The target is a secreted protein from Paracoccaceae, possibly just one domain of it.

Target sequence: MRIAALIALVASPALGADDRPLSAEAFAALTTGRTITYSSGGIYYGTEQYLPGRRVIWTFGDYCQEGRWDARDDMICFTYEDDEAPSCWIFRRRADGLAAWDDDDPEGEPLVSTYQSRAPMACGPEVGV

Starting nanobody, numbered sequentially along the chain: QVQLVESGGGLVQAGDSLRLSCAASGRTDSLKMMAWFRQAPGKEREFVAAIKLRSGTTYYADSVRGRFTISKDNAKNTVNLRMNSLKSEDTAIYYCAASLRNLSPGYKHEGVYDYWGQGTQVTVSS

Predicted structure:
């Protein structure tokens, strides 16, 4: 019920694209509990699982990296284990998903969410043991 | 569709400098990122440095930060690695790699790079 009541299209005057960068709270509301696939220019880019506590698991399609996100200014910044610097993105709401621009290339091709689910991400070779 | 050819390897003494080059040919307009990896005898291949081709943003492994510089030559689709203050532990085969995606995160992981060169040997004698 609460998630269904948060169908932003009914409550929002904005139709389709929204140019406002997402706040930390809005981003969390749209992502936590979901596994979201992103594409760039129509080609698969990667998949991110969003967990409670601003934790994430990312894959480019081969293996998974665990990390966390934080808000900084108008950006959502991701830090993954063994990374030396955060990866920062400007996220915007779209009619049926999210769009994200690399802060290093804000004029470039954005990532666009193409699929999402509540299923956990399948990660790497199953250690299985 | 993309070929990468490394050059500039060789035998040098500790404290010397060396410049490696990686020339990209073929369908290079789709490349987003290039990197150097290295593999020492008996060790796994490890990340050295990377550069985003559009923005020029650079990344370095801790072991080389301050000594190595990655740069690009836009006119020639070439990425260079200037290696200063070389040490014996820098002895390795150096590989150029390229990706169709900006790898931030993930630039340290060899499995996410789409294209690889054949490697060039760097040997640092003490």
């Amino acid at each position: 019920m609460r998630i269904a009541a948060l169908i932003a299209l009914v409550a929002s005057p904005a139709l389709g694209a929204d140019d406002r960068p997402l706040s930390a709270e809005a981003f969390a509301a749209l992502t936590t509990g979901r596994t979201i696939t992103y594409s760039s220019g129509g080609i698969y880019y990667g998949t991110e699982q969003y967990l409670p506590g601003r934790r994430v698991i990312w894959t480019f399609g081969d293996y998974c990296q665990e990390g966390r996100w934080d808000a900084r200014d108008d950006m959502i910044c991701f830090t993954y284990e063994d990374d030396e610097a955060p990866s920062c993105w400007i996220f915007r709401r779209r009619a049926d998903g999210l769009a994200a621009w690399d802060d290093d290339d804000p004029e470039g091709e954005p990532l666009v969410s193409t699929y999402q689910s509540r299923a956990p991400m399948a990660c790497g070779p199953e250690v299985g043991v | 569709q993309v070929q990468l050819v490394e050059s500039g390897g060789g035998l040098v003494q500790a404290g010397d400098s060396l410049r490696l080059s990686c020339a990209a040919s073929g369908r290079t307009d789709s490349l987003k990122m290039m990197a150097w990896f290295r593999q020492a005898p008996g060790k796994e291949r490890e990340f050295v440095a990377a550069i985003k081709l559009r923005s020029g943003t650079t990344y370095y492994a801790d072991s080389v930060r301050g000594r190595f510089t990655i740069s690009k030559d836009n006119a020639k689709n070439t990425v260079n690695l200037r290696m200063n203050s070389l040490k014996s532990e820098d002895t390795a085969i150096y590989y150029c790699a390229a990706s169709l995606r900006n790898l931030s995160p993930g630039y340290k992981h060899e499995g996410v790079y789409d294209y690889w060169g054949q490697g060039t040997q760097v040997t640092v004698s003490s």

Every structure and binding effect here is computed, and none has been tested by experiment.

## L103Q and G106S

With L103Q and G106S in the nanobody's CDR3, predicted affinity falls. In the starting design, our first incumbent, L103 rests against target F60, while G106 only grazes target F60, Q65 and D83. The variant has no reliable pose, so we cannot tell which edit is responsible.

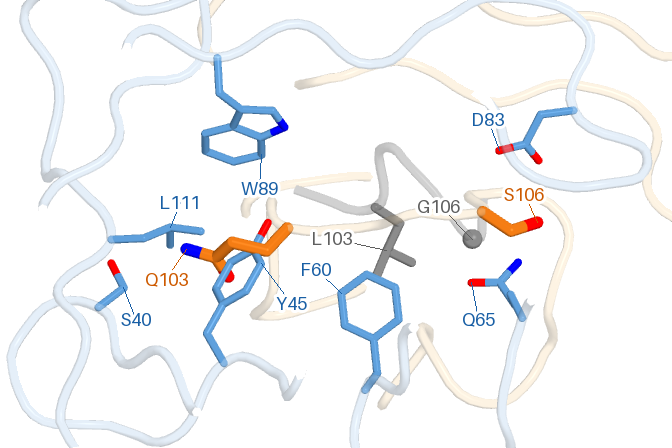
L103Q and G106S are overlaid on the earlier pose near target Y45, F60, Q65 and D83, with old side chains gray, new ones orange and target residues blue. Only one of the repeated predictions is pictured each time, with dashes for its possible hydrogen bonds; only those that persist from model to model count as bonds in the text.

## R54E

Honestly, R54E looks like a step backward in the model. R54, in CDR2, forms a salt bridge with target D105, and the variant cannot be placed with confidence. Glutamate presumably turns that attraction into repulsion.

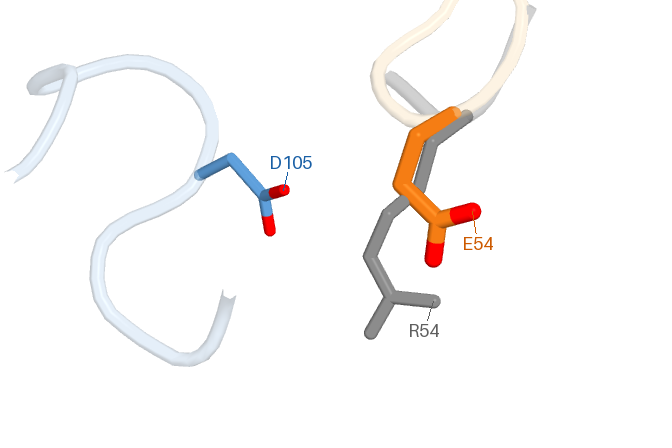
R54E is overlaid on the earlier pose beside target D105.

## K32Q and G111S

The K32Q, G111S variant is a stronger predicted binder than the incumbent. CDR1 position 32 makes no consistent contact either way. In CDR3, G111 hardly reaches target D62, whereas serine's hydroxyl hydrogen-bonds to it. That bond is a plausible explanation, though neither edit is tried alone and binder P105 loses its packing against target W58. We carry both edits forward.

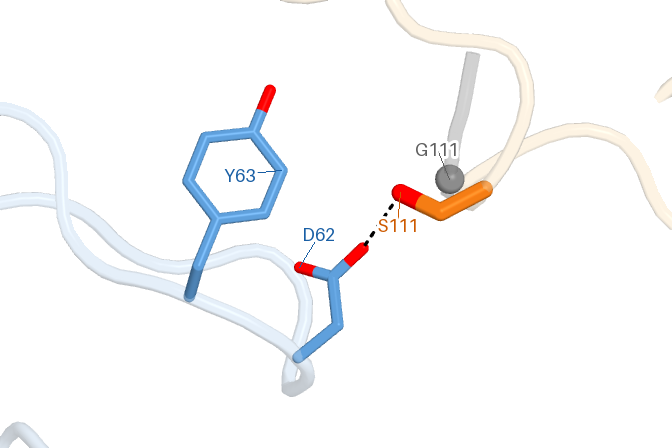
G111S is shown with target D62 and Y63.

## K52H

K52H renders the binder far less potent in the prediction. K52, in CDR2, forms salt bridges with target D102 and D104, and with histidine no trustworthy pose emerges. Shorter and mostly neutral, histidine is probably a poor substitute between those carboxylates.

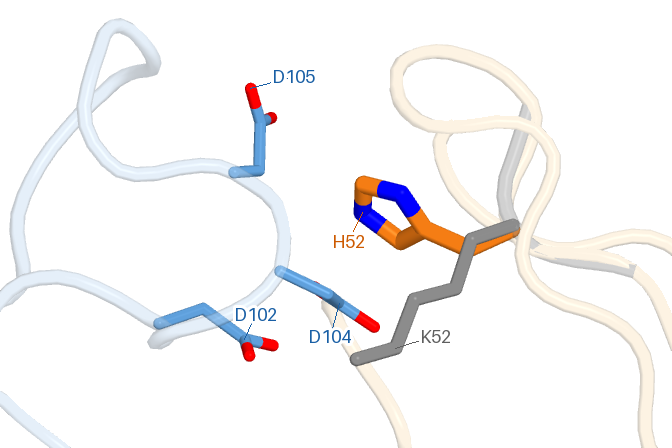
K52H is overlaid on the earlier pose near target D102, D104 and D105.

## R54V and R101S

Predicted binding after R54V and R101S: sharply reduced. Besides its salt bridge, R54 packs against target D105 and G108. In CDR3, R101 lies against target Y45 and hydrogen-bonds to its backbone. The variant has no dependable pose. Both replacements sacrifice reach and charge, and either could be costly.

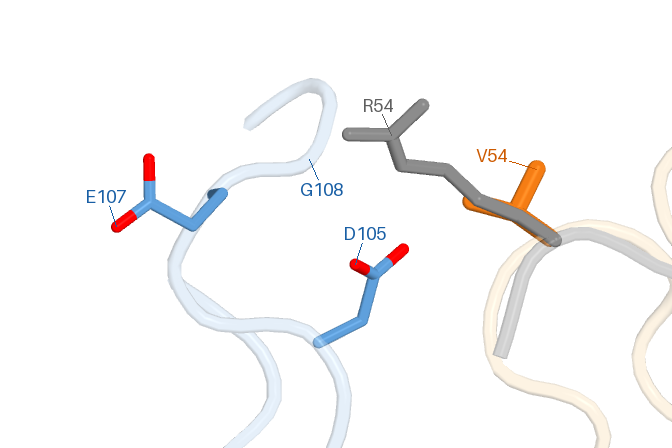
R54V is overlaid on the earlier pose near target D105, E107 and G108.

## N102T and L103Y

In the event of N102T and L103Y, modelled affinity will probably decrease. Threonine keeps this CDR3 position's backbone hydrogen bond to target Y45 but loses asparagine's bond to target D102. Tyrosine retains the packing on target F60 and adds Y45, while binder R101 gains a bond to the backbone of target I43. More contacts, then, need not make a better design.

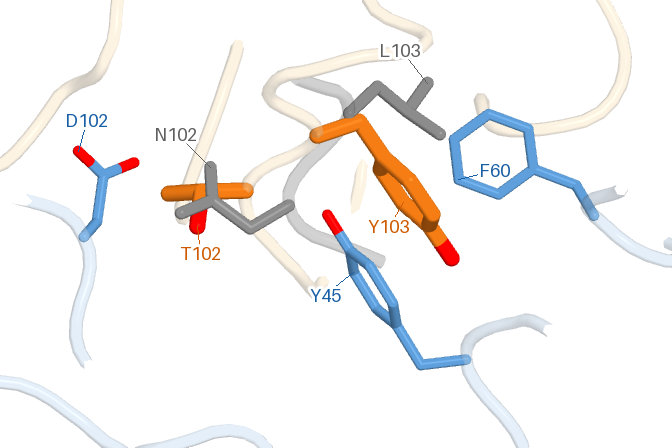
N102T and L103Y are shown with target Y45, F60 and D102.

## L103R

The L103R mutant looks like a setback in the prediction. Leucine sits against target F60, but arginine only brushes it. New packing elsewhere, on target W58, D83 and A85, does not compensate. With this edit isolated, we can infer that the aromatic ring prefers leucine's compact hydrocarbon to a long, charged chain.

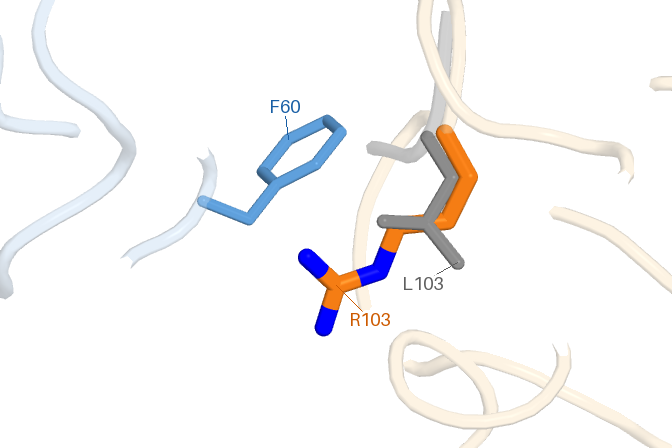
L103R is shown beside target F60.

## P105H

The P105H variant is expected to bind far more strongly than the incumbent. At this CDR3 position, proline packs only against target Y80. Histidine contacts target W58, F60, Y80 and D83, and hydrogen-bonds to W58. Its flat, polar ring seems well suited to this aromatic cluster. Elsewhere, binder K108 gains packing on target E84, and binder N102 loses its bond to target D102. This variant becomes the incumbent.

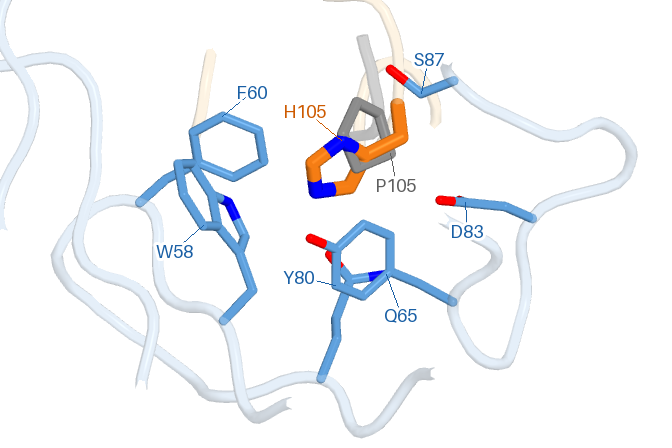
P105H is shown among target W58, F60, Y80 and D83.

## H109R

H109R makes the binder more potent, as computed. Histidine at this CDR3 position packs only on target Y63. Arginine packs against target F60, D62 and Y63, forms a salt bridge with D62, and hydrogen-bonds to Q65 and the Y63 backbone. Its length and charged tip apparently outweigh the loss of binder K108's contact with target E84. We keep it.

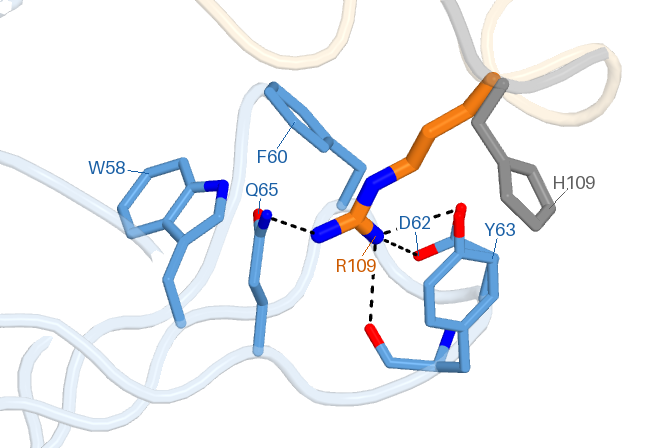
H109R is shown with target F60, D62, Y63 and Q65.

## S55G and L103P

Modelled binding after S55G and L103P: greatly reduced. Glycine gives up the packing of CDR2's S55 on target D105, and binder K52 stops packing on target D104. Proline still contacts target F60, and binder S104 gains a backbone bond to target Y45. These changes hardly explain so large a drop; altered loop flexibility from either edit may contribute.

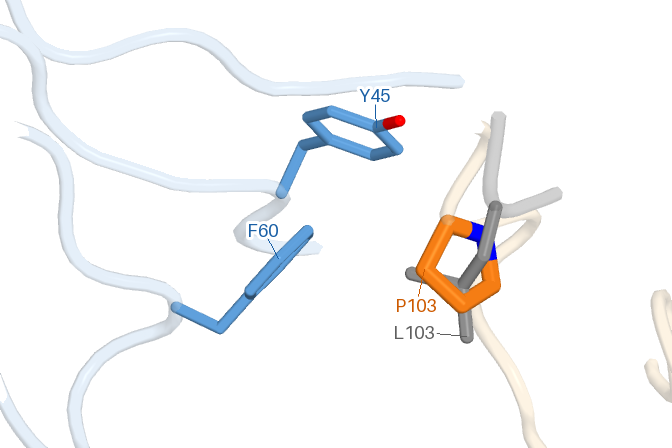
L103P is shown with target Y45 and F60.

## S55Y

With S55Y, affinity is expected to decrease. Tyrosine packs on target D105 as serine does, but binder R54 loses its packing and salt bridge there, and binder K52 its packing on target D104. New contacts from binder N102 and H105 do not make up for this. The bulky ring may crowd its charged neighbours.

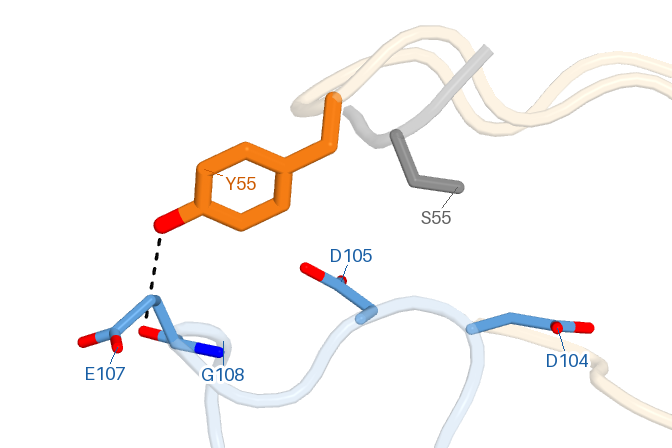
S55Y is shown near target D104, D105, E107 and G108.

## H105P

Frankly, H105P looks like a step backward in the model. The restored proline packs on target Y80, D83 and S87, but gives up F60 and both the packing and hydrogen bond with W58. Binder R54 also loses contact with target E107 and G108. The reversal supports the value of histidine's ring, even with binder R109 present.

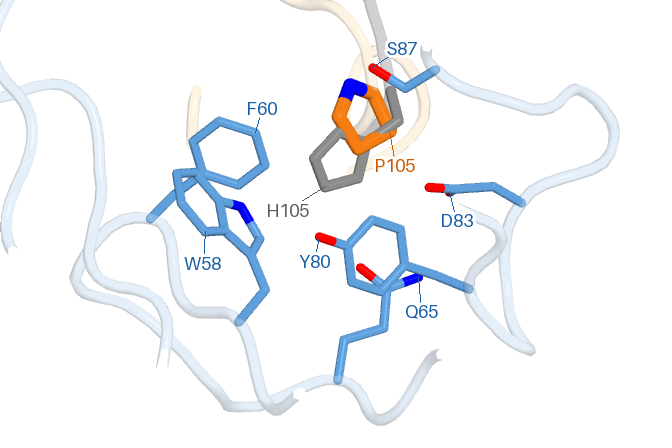
H105P is shown among target W58, F60, Y80, D83 and S87.

## L100Y

The L100Y variant is about level with the incumbent in predicted binding. Leucine at this CDR3 position scarcely reaches target I43, while tyrosine packs against it. The extra contact appears to add little, and we keep leucine.

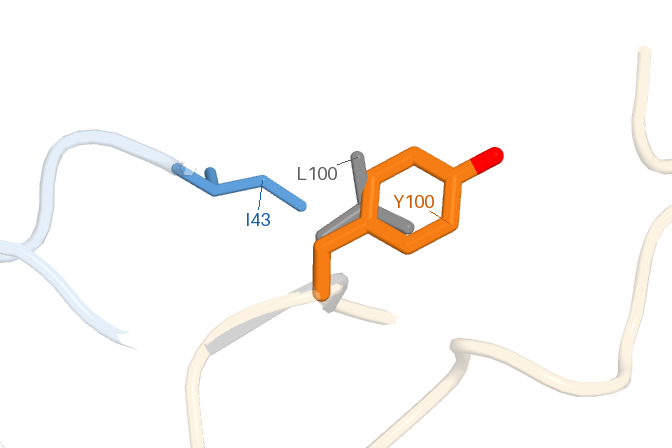
L100Y is shown beside target I43.

## T57D and G106A

T57D and G106A render the binder less potent in the prediction. T57, in CDR2, hydrogen-bonds to target D104, which aspartate barely reaches. Binder K52 trades its salt bridges with target D102 and D104 for one with D105. Alanine, meanwhile, packs on target F60 where glycine only grazes it. Adding an acid beside acids is a plausible cause, but alanine may share the blame.

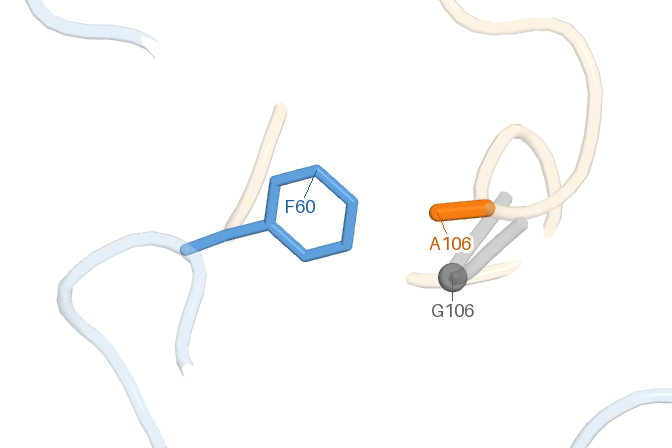
G106A is shown beside target F60.

## G106T

Computed binding after G106T: much reduced. Glycine only skims target F60 and D83, yet threonine leaves no convincing pose. Serine and alanine also appear in losing variants, though with other edits. Perhaps there is little room here, or the loop needs a backbone shape that favors glycine.

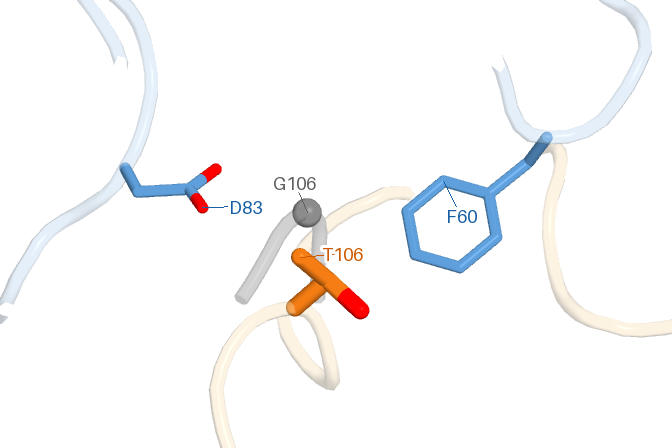
G106T is overlaid on the earlier pose near target F60 and D83.

## R54N and H105W

Given R54N and H105W, predicted affinity decreases. Asparagine loses arginine's salt bridge with target D105 and its bond to the E107 backbone, while binder K52 and T57 lose their hold on target D104. Tryptophan packs broadly on target W58, F60, Y80, S87 and W89, but lacks histidine's hydrogen bond to W58. Both sites lose polar contacts, so we cannot single out either edit.

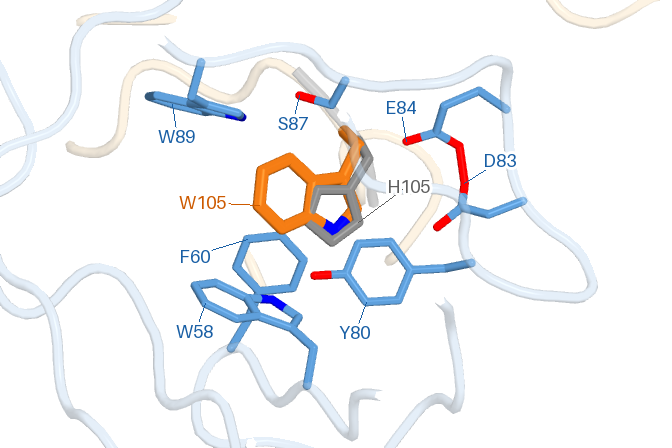
H105W is shown among target W58, F60, Y80, S87 and W89.

## What the target wants

The best design carries K32Q, P105H, H109R and G111S. It has a confidently modelled interface and is predicted to bind far better than the start.

Final sequence: QVQLVESGGGLVQAGDSLRLSCAASGRTDSLQMMAWFRQAPGKEREFVAAIKLRSGTTYYADSVRGRFTISKDNAKNTVNLRMNSLKSEDTAIYYCAASLRNLSHGYKRESVYDYWGQGTQVTVSS

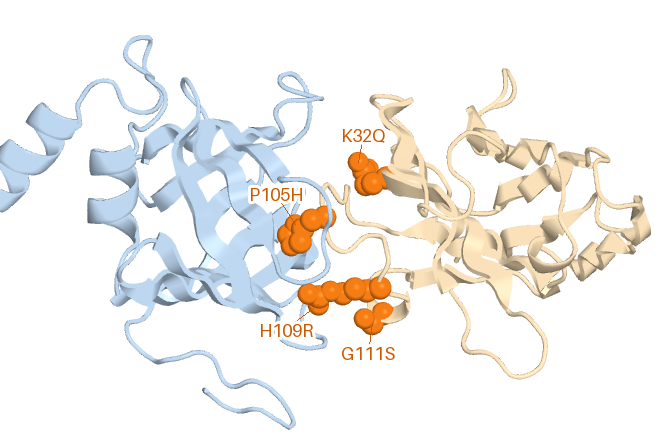
The whole final complex shows the target in pale blue and the binder in pale orange, with side chains that differ from the start as orange spheres.

The predictions favor long, positive side chains facing the target's acidic patches. In CDR2, binder K52 and R54 pair with target D102, D104 and D105, supported by the small, polar S55 and T57. In CDR3, binder R109 and S111 engage target D62 through a salt bridge and a hydrogen bond.

Against the target's aromatic surface, the predictions favor histidine at binder position 105, where it both packs and hydrogen-bonds. Binder L103 and V112 supply compact hydrophobic contacts with target F60, R101 and N102 hydrogen-bond to target Y45, and position 106 fares best as glycine.

The models argue against removing or reversing CDR2's positive charges, adding bulk at binder position 55, putting arginine at 103, or giving 106 a branched side chain. Extra packing alone is not a dependable gain, especially when salt bridges and hydrogen bonds are lost along the way.